# Minibinder substitutions against an Ahrensia glycosyl transferase

The target is a glycosyl transferase from Ahrensia.

Target sequence: MITVIVTVKQSDTQQLAQTLENLVSYAVEGFVQEVVVLHSGLDETTRYLAEEAGCNLVEDANDIQSVCANARGDWLLFMEAGATLASGWADIVNAHANADGGAASFRLSVSKARPLWQRFLAPQIFKQPLARGLLISKRQVRANSKKQKTPVELVRGLAVKRLRAKIIPA

Starting binder sequence: RRFPSGVKREEFEDFLEGADGDPRAFIASSDDFSEDTASLAFFAALVLFRDNIEAFLDVLRLFRRRRRR

Predicted complex (target, then binder):
Amino acid sequence: MITVIVTVKQSDTQQLAQTLENLVSYAVEGFVQEVVVLHSGLDETTRYLAEEAGCNLVEDANDIQSVCANARGDWLLFMEAGATLASGWADIVNAHANADGGAASFRLSVSKARPLWQRFLAPQIFKQPLARGLLISKRQVRANSKKQKTPVELVRGLAVKRLRAKIIPA
Amino acid sequence: RRFPSGVKREEFEDFLEGADGDPRAFIASSDDFSEDTASLAFFAALVLFRDNIEAFLDVLRLFRRRRRR
Repeated sequence: MITVIVTVKQSDTQQLAQTLENLVSYAVEGFVQEVVVLHSGLDETTRYLAEEAGCNLVEDANDIQSVCANARGDWLLFMEAGATLASGWADIVNAHANADGGAASFRLSVSKARPLWQRFLAPQIFKQPLARGLLISKRQVRANSKKQKTPVELVRGLAVKRLRAKIIPA
Repeated sequence: RRFPSGVKREEFEDFLEGADGDPRAFIASSDDFSEDTASLAFFAALVLFRDNIEAFLDVLRLFRRRRRR
């Protein structure tokens, strides 16, 4: 049903593991058809994790159009490594897709493990363009201008609905 | 090449029960370490060590050792 496209930084081993663990059961059930790791260079451990997990590694972060065109899922979910989707997200995403909804994002949630002072002192985590993720159909991406080269550029051009489902940011 | 490729839910659940909460002994030394069983062990480790990054890093080291043939 969906392809998850995860943006992964050079040393995001723990972050990628957290996101992959969050997705495992949905991939076993067939709801998540594949995970694409979008990067501009990975250290040895992070690369090995992605390869061993069976992710599709794509190094060219400036060719998002090709990534979307080659995706197996009809719907694309962009997220950052370390982010996790809160319980109940799959039913909400499935309902949105079945209603042929437009581009959408998740509501931010705060992990109870993250101290309140960290939210106050590091507000830029909550201001990242993809902190809320992006759910968009492959058809809508294909219909858009081919000028967008990155996930961030893709988000900036869209009217984005807010789903009731929550995402815990990296 | 697929996440997780060829894994049936029943086999995954059975493996989780058989691992007794820690798949590291299986990864380190099992005679039955095919691509299918390695995939089951890997994803079991992701789930079982979700709150224990140090244990999961041990799994990665064991897999690299096991895969170096």

All structures are computed rather than measured, and each binding outcome is a prediction drawn from the modeled interface.

## Binder helices 3 and 4 and the N-terminal loop

The first mutant introduces V7Y and F42R into the starting binder. Loop residue V7 grazes target V28, while F42, in helix 3, rests on target L49, E52 and A53. According to the prediction, the pair makes the binder much worse at holding the target, and it is dropped. No reliable pose emerges. A charged arginine may suit this partly nonpolar patch poorly, although the tyrosine could contribute.

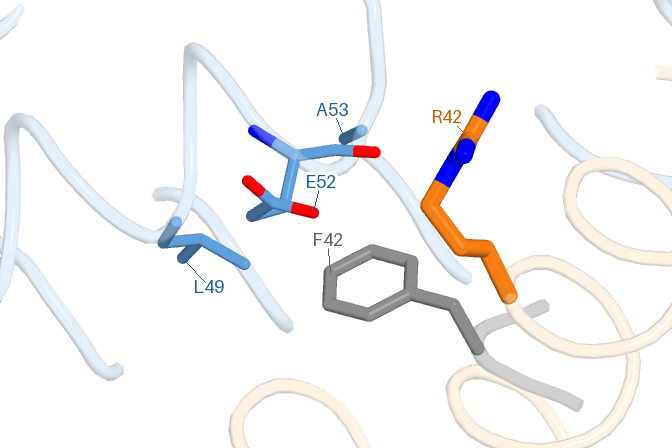
F42R beside target L49, E52 and A53, with the old side chain gray, the new one orange and target residues blue. In every panel, a dashed line is a polar contact in that particular model; the text counts only contacts that most of the models share.

I53F and R64K both alter helix 4, where I53 touches target Q14, and R64 lies against target Y48 and forms a salt bridge with E44. Following these substitutions, the binder is predicted to bind much more strongly, and this mutant becomes the current lead. F53 covers target T13 as well as Q14. K64 keeps the salt bridge and the Y48 contact, adding a backbone hydrogen bond to Y48. The ring's broader coverage may help, but neither substitution is tested alone.

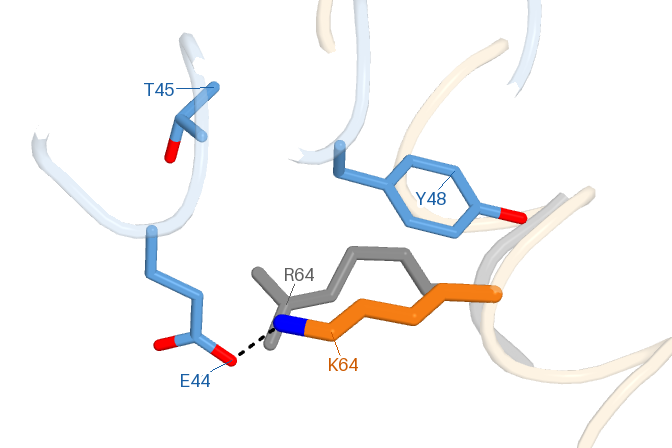
R64K beside target E44, T45 and Y48.

The next mutant adds V7I and S39R. In the current lead, V7 rests on target V28, and S39, in helix 3, has no persistent partner. With both substitutions, the lead is expected to be outperformed as a binder, so both are carried forward. I7 only brushes V28 and R39 finds no stable contact, leaving the gain unexplained by direct interactions.

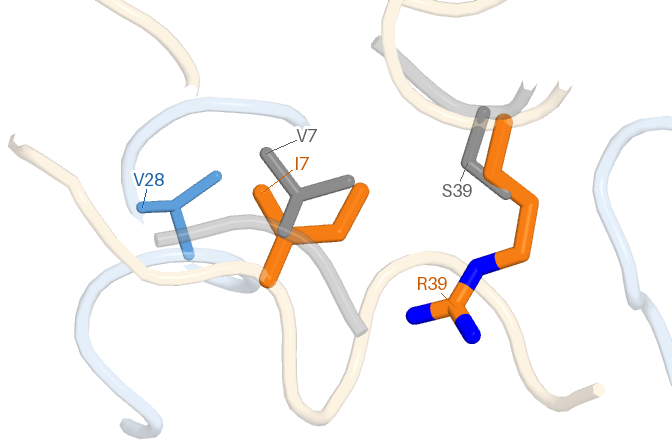
V7I and S39R, shown with target V28.

S5R and F42V change a loop serine with no lasting contact and the ring lying on target L49, E52 and A53. For predicted binding, the pair is very harmful, and the lead stands. V42 no longer reaches L49, R5 sits near the like-charged target R72, and binder F3 loses target L23 and V24. Reduced nonpolar packing and charge repulsion are both plausible causes.

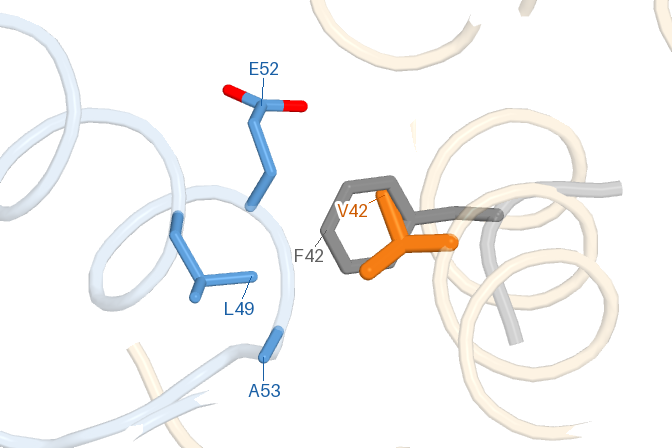
F42V beside target L49, E52 and A53.

## The surfaces around target E21, Y48 and G54

R50A replaces a loop arginine salt-bridged to target E21, while F63L replaces a helix 4 ring touching target Y48 and E52. If we introduce both, the model shows looser binding, so neither is kept. A50 still touches E21 but cannot pair with its charge, and L63 retains only E52. Either the lost salt bridge or the lost aromatic contact could be responsible.

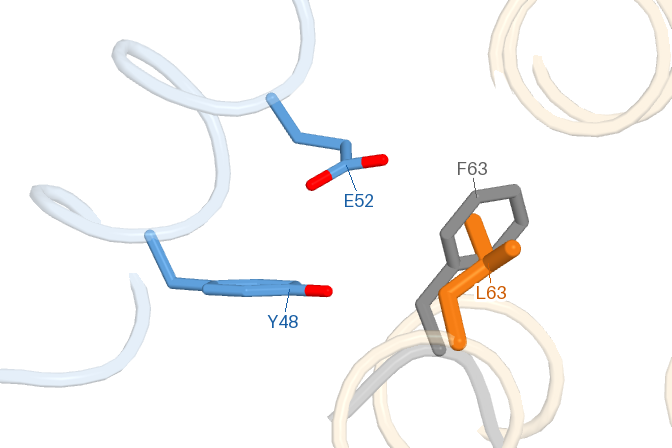
F63L beside target Y48 and E52.

L46N and F63N place amides at two sites: L46, in helix 3, lies against target A17, L20 and E21, and F63 against target Y48 and E52. Once they are introduced, the computed interaction weakens sharply, and the lead is retained. The mutant cannot be placed with confidence. Burying polar amides without hydrogen-bond partners is costly, which may explain the result.

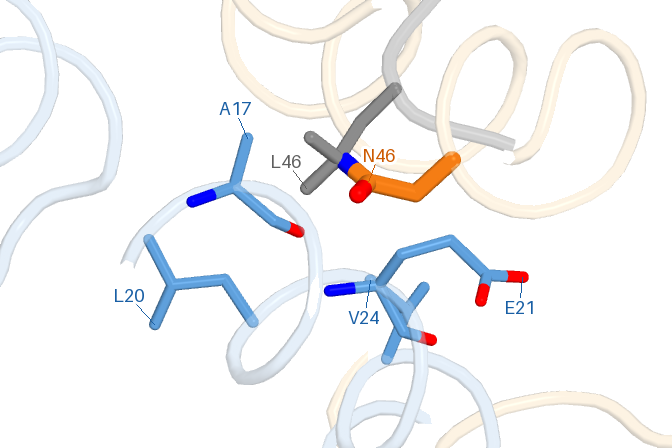
L46N laid onto the earlier design's pose, beside target A17, L20, E21 and V24.

R1D and I7V affect the N-terminal loop, where R1 skims target G54 and I7 skims target V28. The prediction is that the binder becomes much worse at holding the target, so both are discarded. The new residues make the same marginal contacts, and binder F43 regains target V24. These contacts do not account for so large a loss.

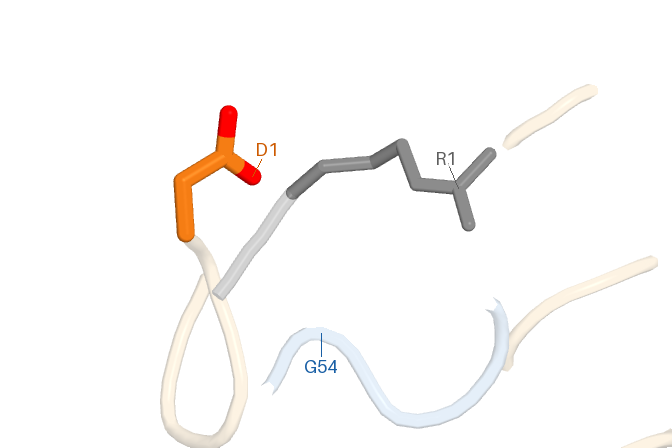
R1D near target G54, with the old binder laid onto the new pose.

F56I and L60H alter helix 4, where F56 contacts target A17 and L49, and L60 contacts target Y48. Following this change, the binder is predicted to bind far more weakly, and the lead stays. There is no dependable pose to inspect. A smaller side chain at 56 and a more polar one at 60 may leave this nonpolar surface poorly covered.

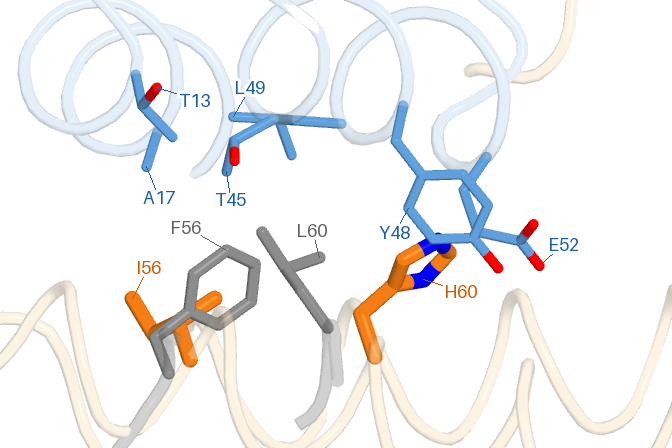
F56I and L60H laid onto the earlier design's pose, with target T13, A17, T45, Y48, L49 and E52.

R2N is next combined with F63L. Loop residue R2 lies against the like-charged target R72, and F63 against target Y48 and E52. With this pair, the current lead is expected to be roughly matched as a binder, and it is not replaced. N2 grazes target A53 and G54, while L63 only brushes its former partners. The ring at 63 thus appears dispensable, unless relief of charge repulsion masks its loss.

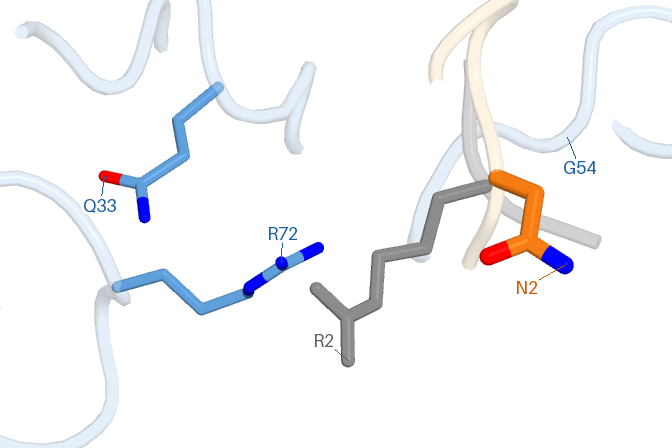
R2N beside target Q33, G54 and R72.

## Binder helix 3 and the target helix bearing L20 and V24

L46D and R67Y replace the leucine on target A17, L20 and E21 and a helix 4 arginine salt-bridged to target E52. For modeled binding, the combination is severely harmful and is not adopted. No trustworthy pose results. Aspartate would probably bury a negative charge near E21, and tyrosine cannot maintain the salt bridge.

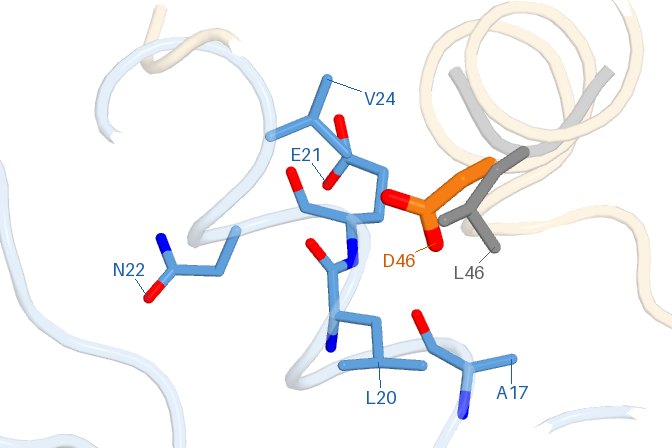
L46D laid onto the earlier design's pose, beside target A17, L20, E21, N22 and V24.

F43N and L46V both fall in helix 3, where F43 touches target A53 and L46 touches target A17, L20 and E21. If we introduce them, we see much looser predicted binding, so the lead is unchanged. The binder's placement is again uncertain. Both side chains shrink and one turns polar, which plausibly hollows out the hydrophobic center of the interface.

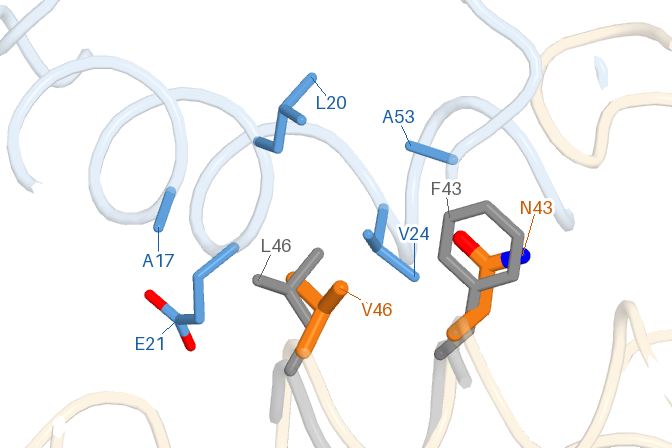
F43N and L46V with target A17, L20, E21, V24 and A53.

P4G and V47K change a loop proline resting on target A27 and a helix 3 valine resting on target V24. Once both are introduced, the modeled interaction strengthens, and this mutant becomes the current lead. K47 preserves the V24 contact while adding a salt bridge to target E21 and a hydrogen bond to S25. G4 makes only glancing contacts, but binder R2 gains a hydrogen bond to the backbone of target Q33. Lysine's nonpolar stem and charged tip seem suited to this mixed surface, though a more flexible loop may also contribute.

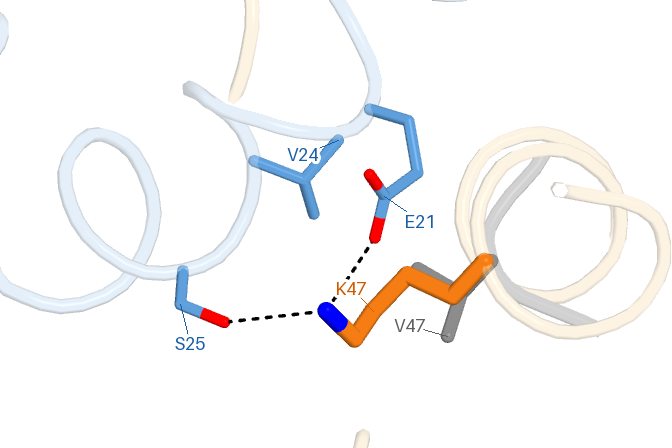
V47K beside target E21, V24 and S25.

## The target A53 patch and the binder's N-terminal region

A38V and F42V alter helix 3, where A38 has no steady partner and F42 covers target L49, E52 and A53. According to the prediction, this mutant holds the target much less well, and it is set aside. V38 merely skims E52, V42 keeps only A53, and binder R9 loses a salt bridge to target E29. Valine is probably too short to substitute for the ring.

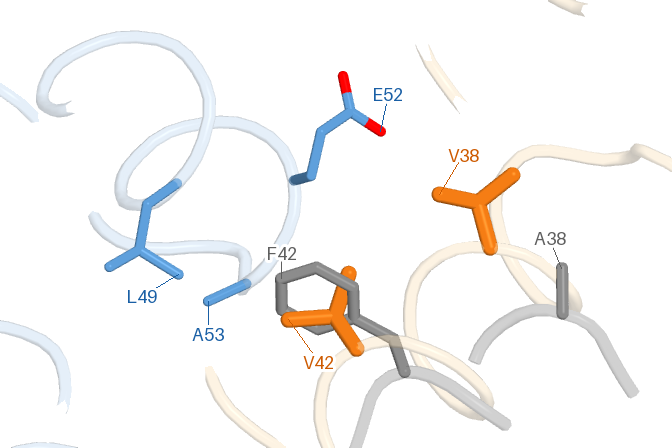
A38V and F42V beside target L49, E52 and A53.

Another mutant pairs R2N with F42V. R2 touches target R72 and bonds to the Q33 backbone, while F42 occupies the same L49, E52 and A53 patch. Following these substitutions, predicted binding is far weaker, and neither is retained. N2 forms hydrogen bonds with target G54 and R72, but V42 loses L49, and binder F63 parts from target Y48 and E52. The new polar bonds apparently cannot offset the lost packing.

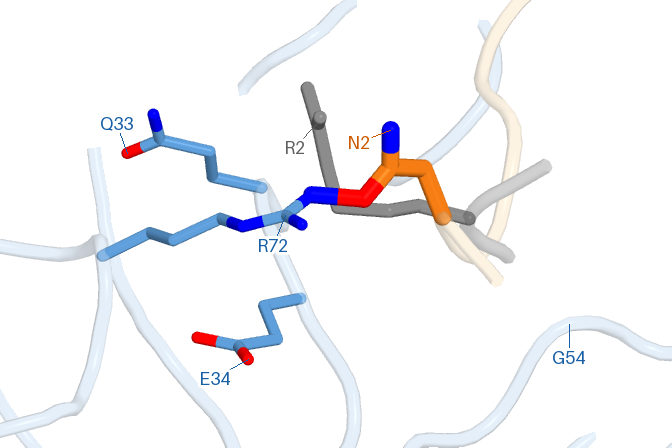
R2N beside target Q33, E34, G54 and R72.

S5R and F42V are then repeated on the current lead, replacing the noncontacting serine and the ring on target L49, E52 and A53. The lead is predicted to remain much the better binder and is kept. V42 touches only A53, and binder F63 again loses its partners. R5 has no stable contact this time, suggesting that lost packing matters more than repulsion from target R72.

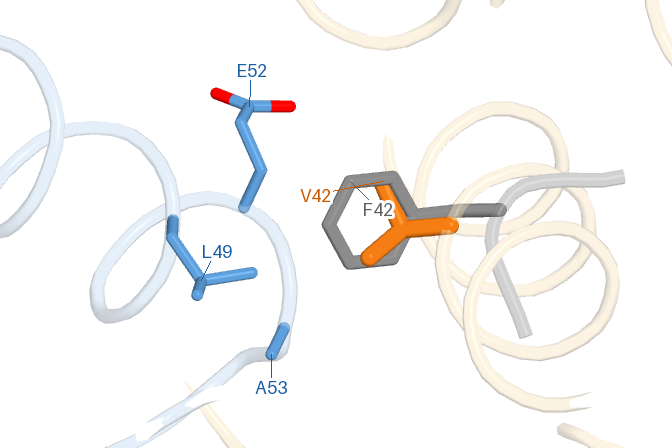
F42V with target L49, E52 and A53.

S5R and A38V together change two residues that lack persistent target contacts. For computed binding, the pair is harmful and is dropped. Neither new side chain engages the target, but binder F42 loses target L49 while other contacts form elsewhere. An indirect shift in fit is possible, though the cause is unclear.

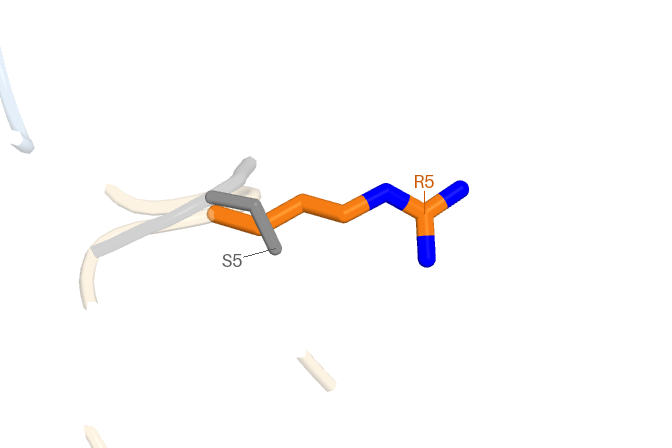
S5R, with no target residue close enough to be drawn.

S5R is also paired with F12L. S5 has no regular partner, and F12, in helix 1, rests on target V24. If we introduce both, predicted binding stays about level, and the lead is retained. R5 remains unengaged, L12 only brushes target V24 and V28, and binder K47 loses its V24 contact. Close packing by residue 12 therefore seems nonessential.

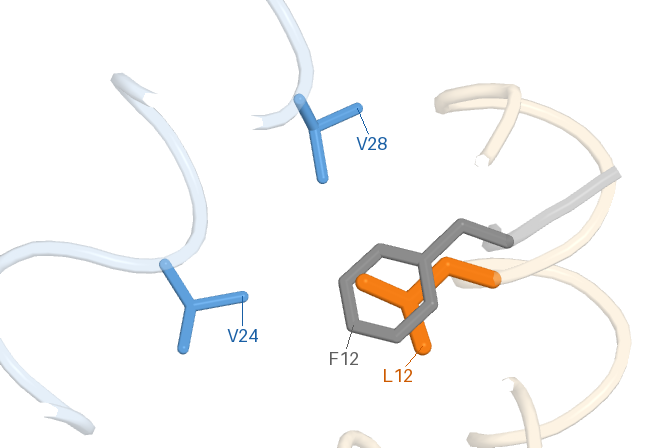
F12L beside target V24 and V28.

## The whole interface

The best design carries P4G, V7I, S39R, V47K, I53F and R64K. Its interface is modeled with confidence, and it is predicted to bind far better than the starting binder.

Final binder sequence: RRFGSGIKREEFEDFLEGADGDPRAFIASSDDFSEDTARLAFFAALKLFRDNFEAFLDVLRLFKRRRRR

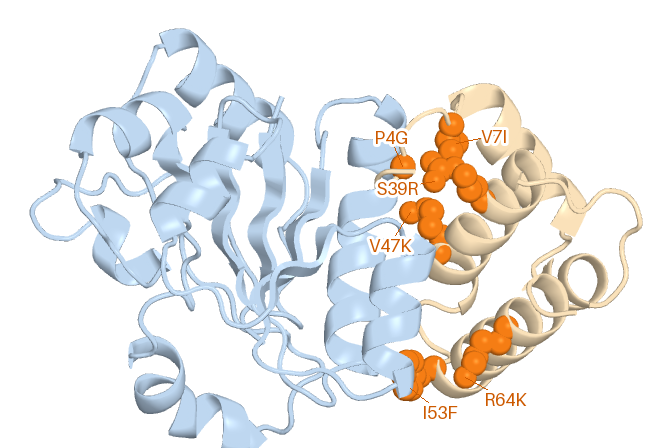
The final complex, with the target pale blue, the binder pale orange and side chains that differ from the start as orange spheres.

The predictions favor a center of large hydrophobic side chains. Binder F42 covers target L49, E52 and A53, and binder L46 covers target A17 and L20. Every mutant replacing either fares much worse, although each carries a second substitution. Binder F43, F56 and L60 extend this surface, F53 reaches target T13 and Q14, and F3, never varied, fills a nonpolar site that includes target L23 and V35.

Around that center, the predictions favor long, positively charged side chains facing glutamates: binder K47 with target E21, R9 with E29, K64 with E44, and R67 with E52. Leucine appears tolerable at binder position 12 and possibly at 63. The models argue against valine or arginine at 42, shorter, polar or acidic residues at 46, and combinations that shrink or add polarity to the hydrophobic residues at 43, 56 and 60.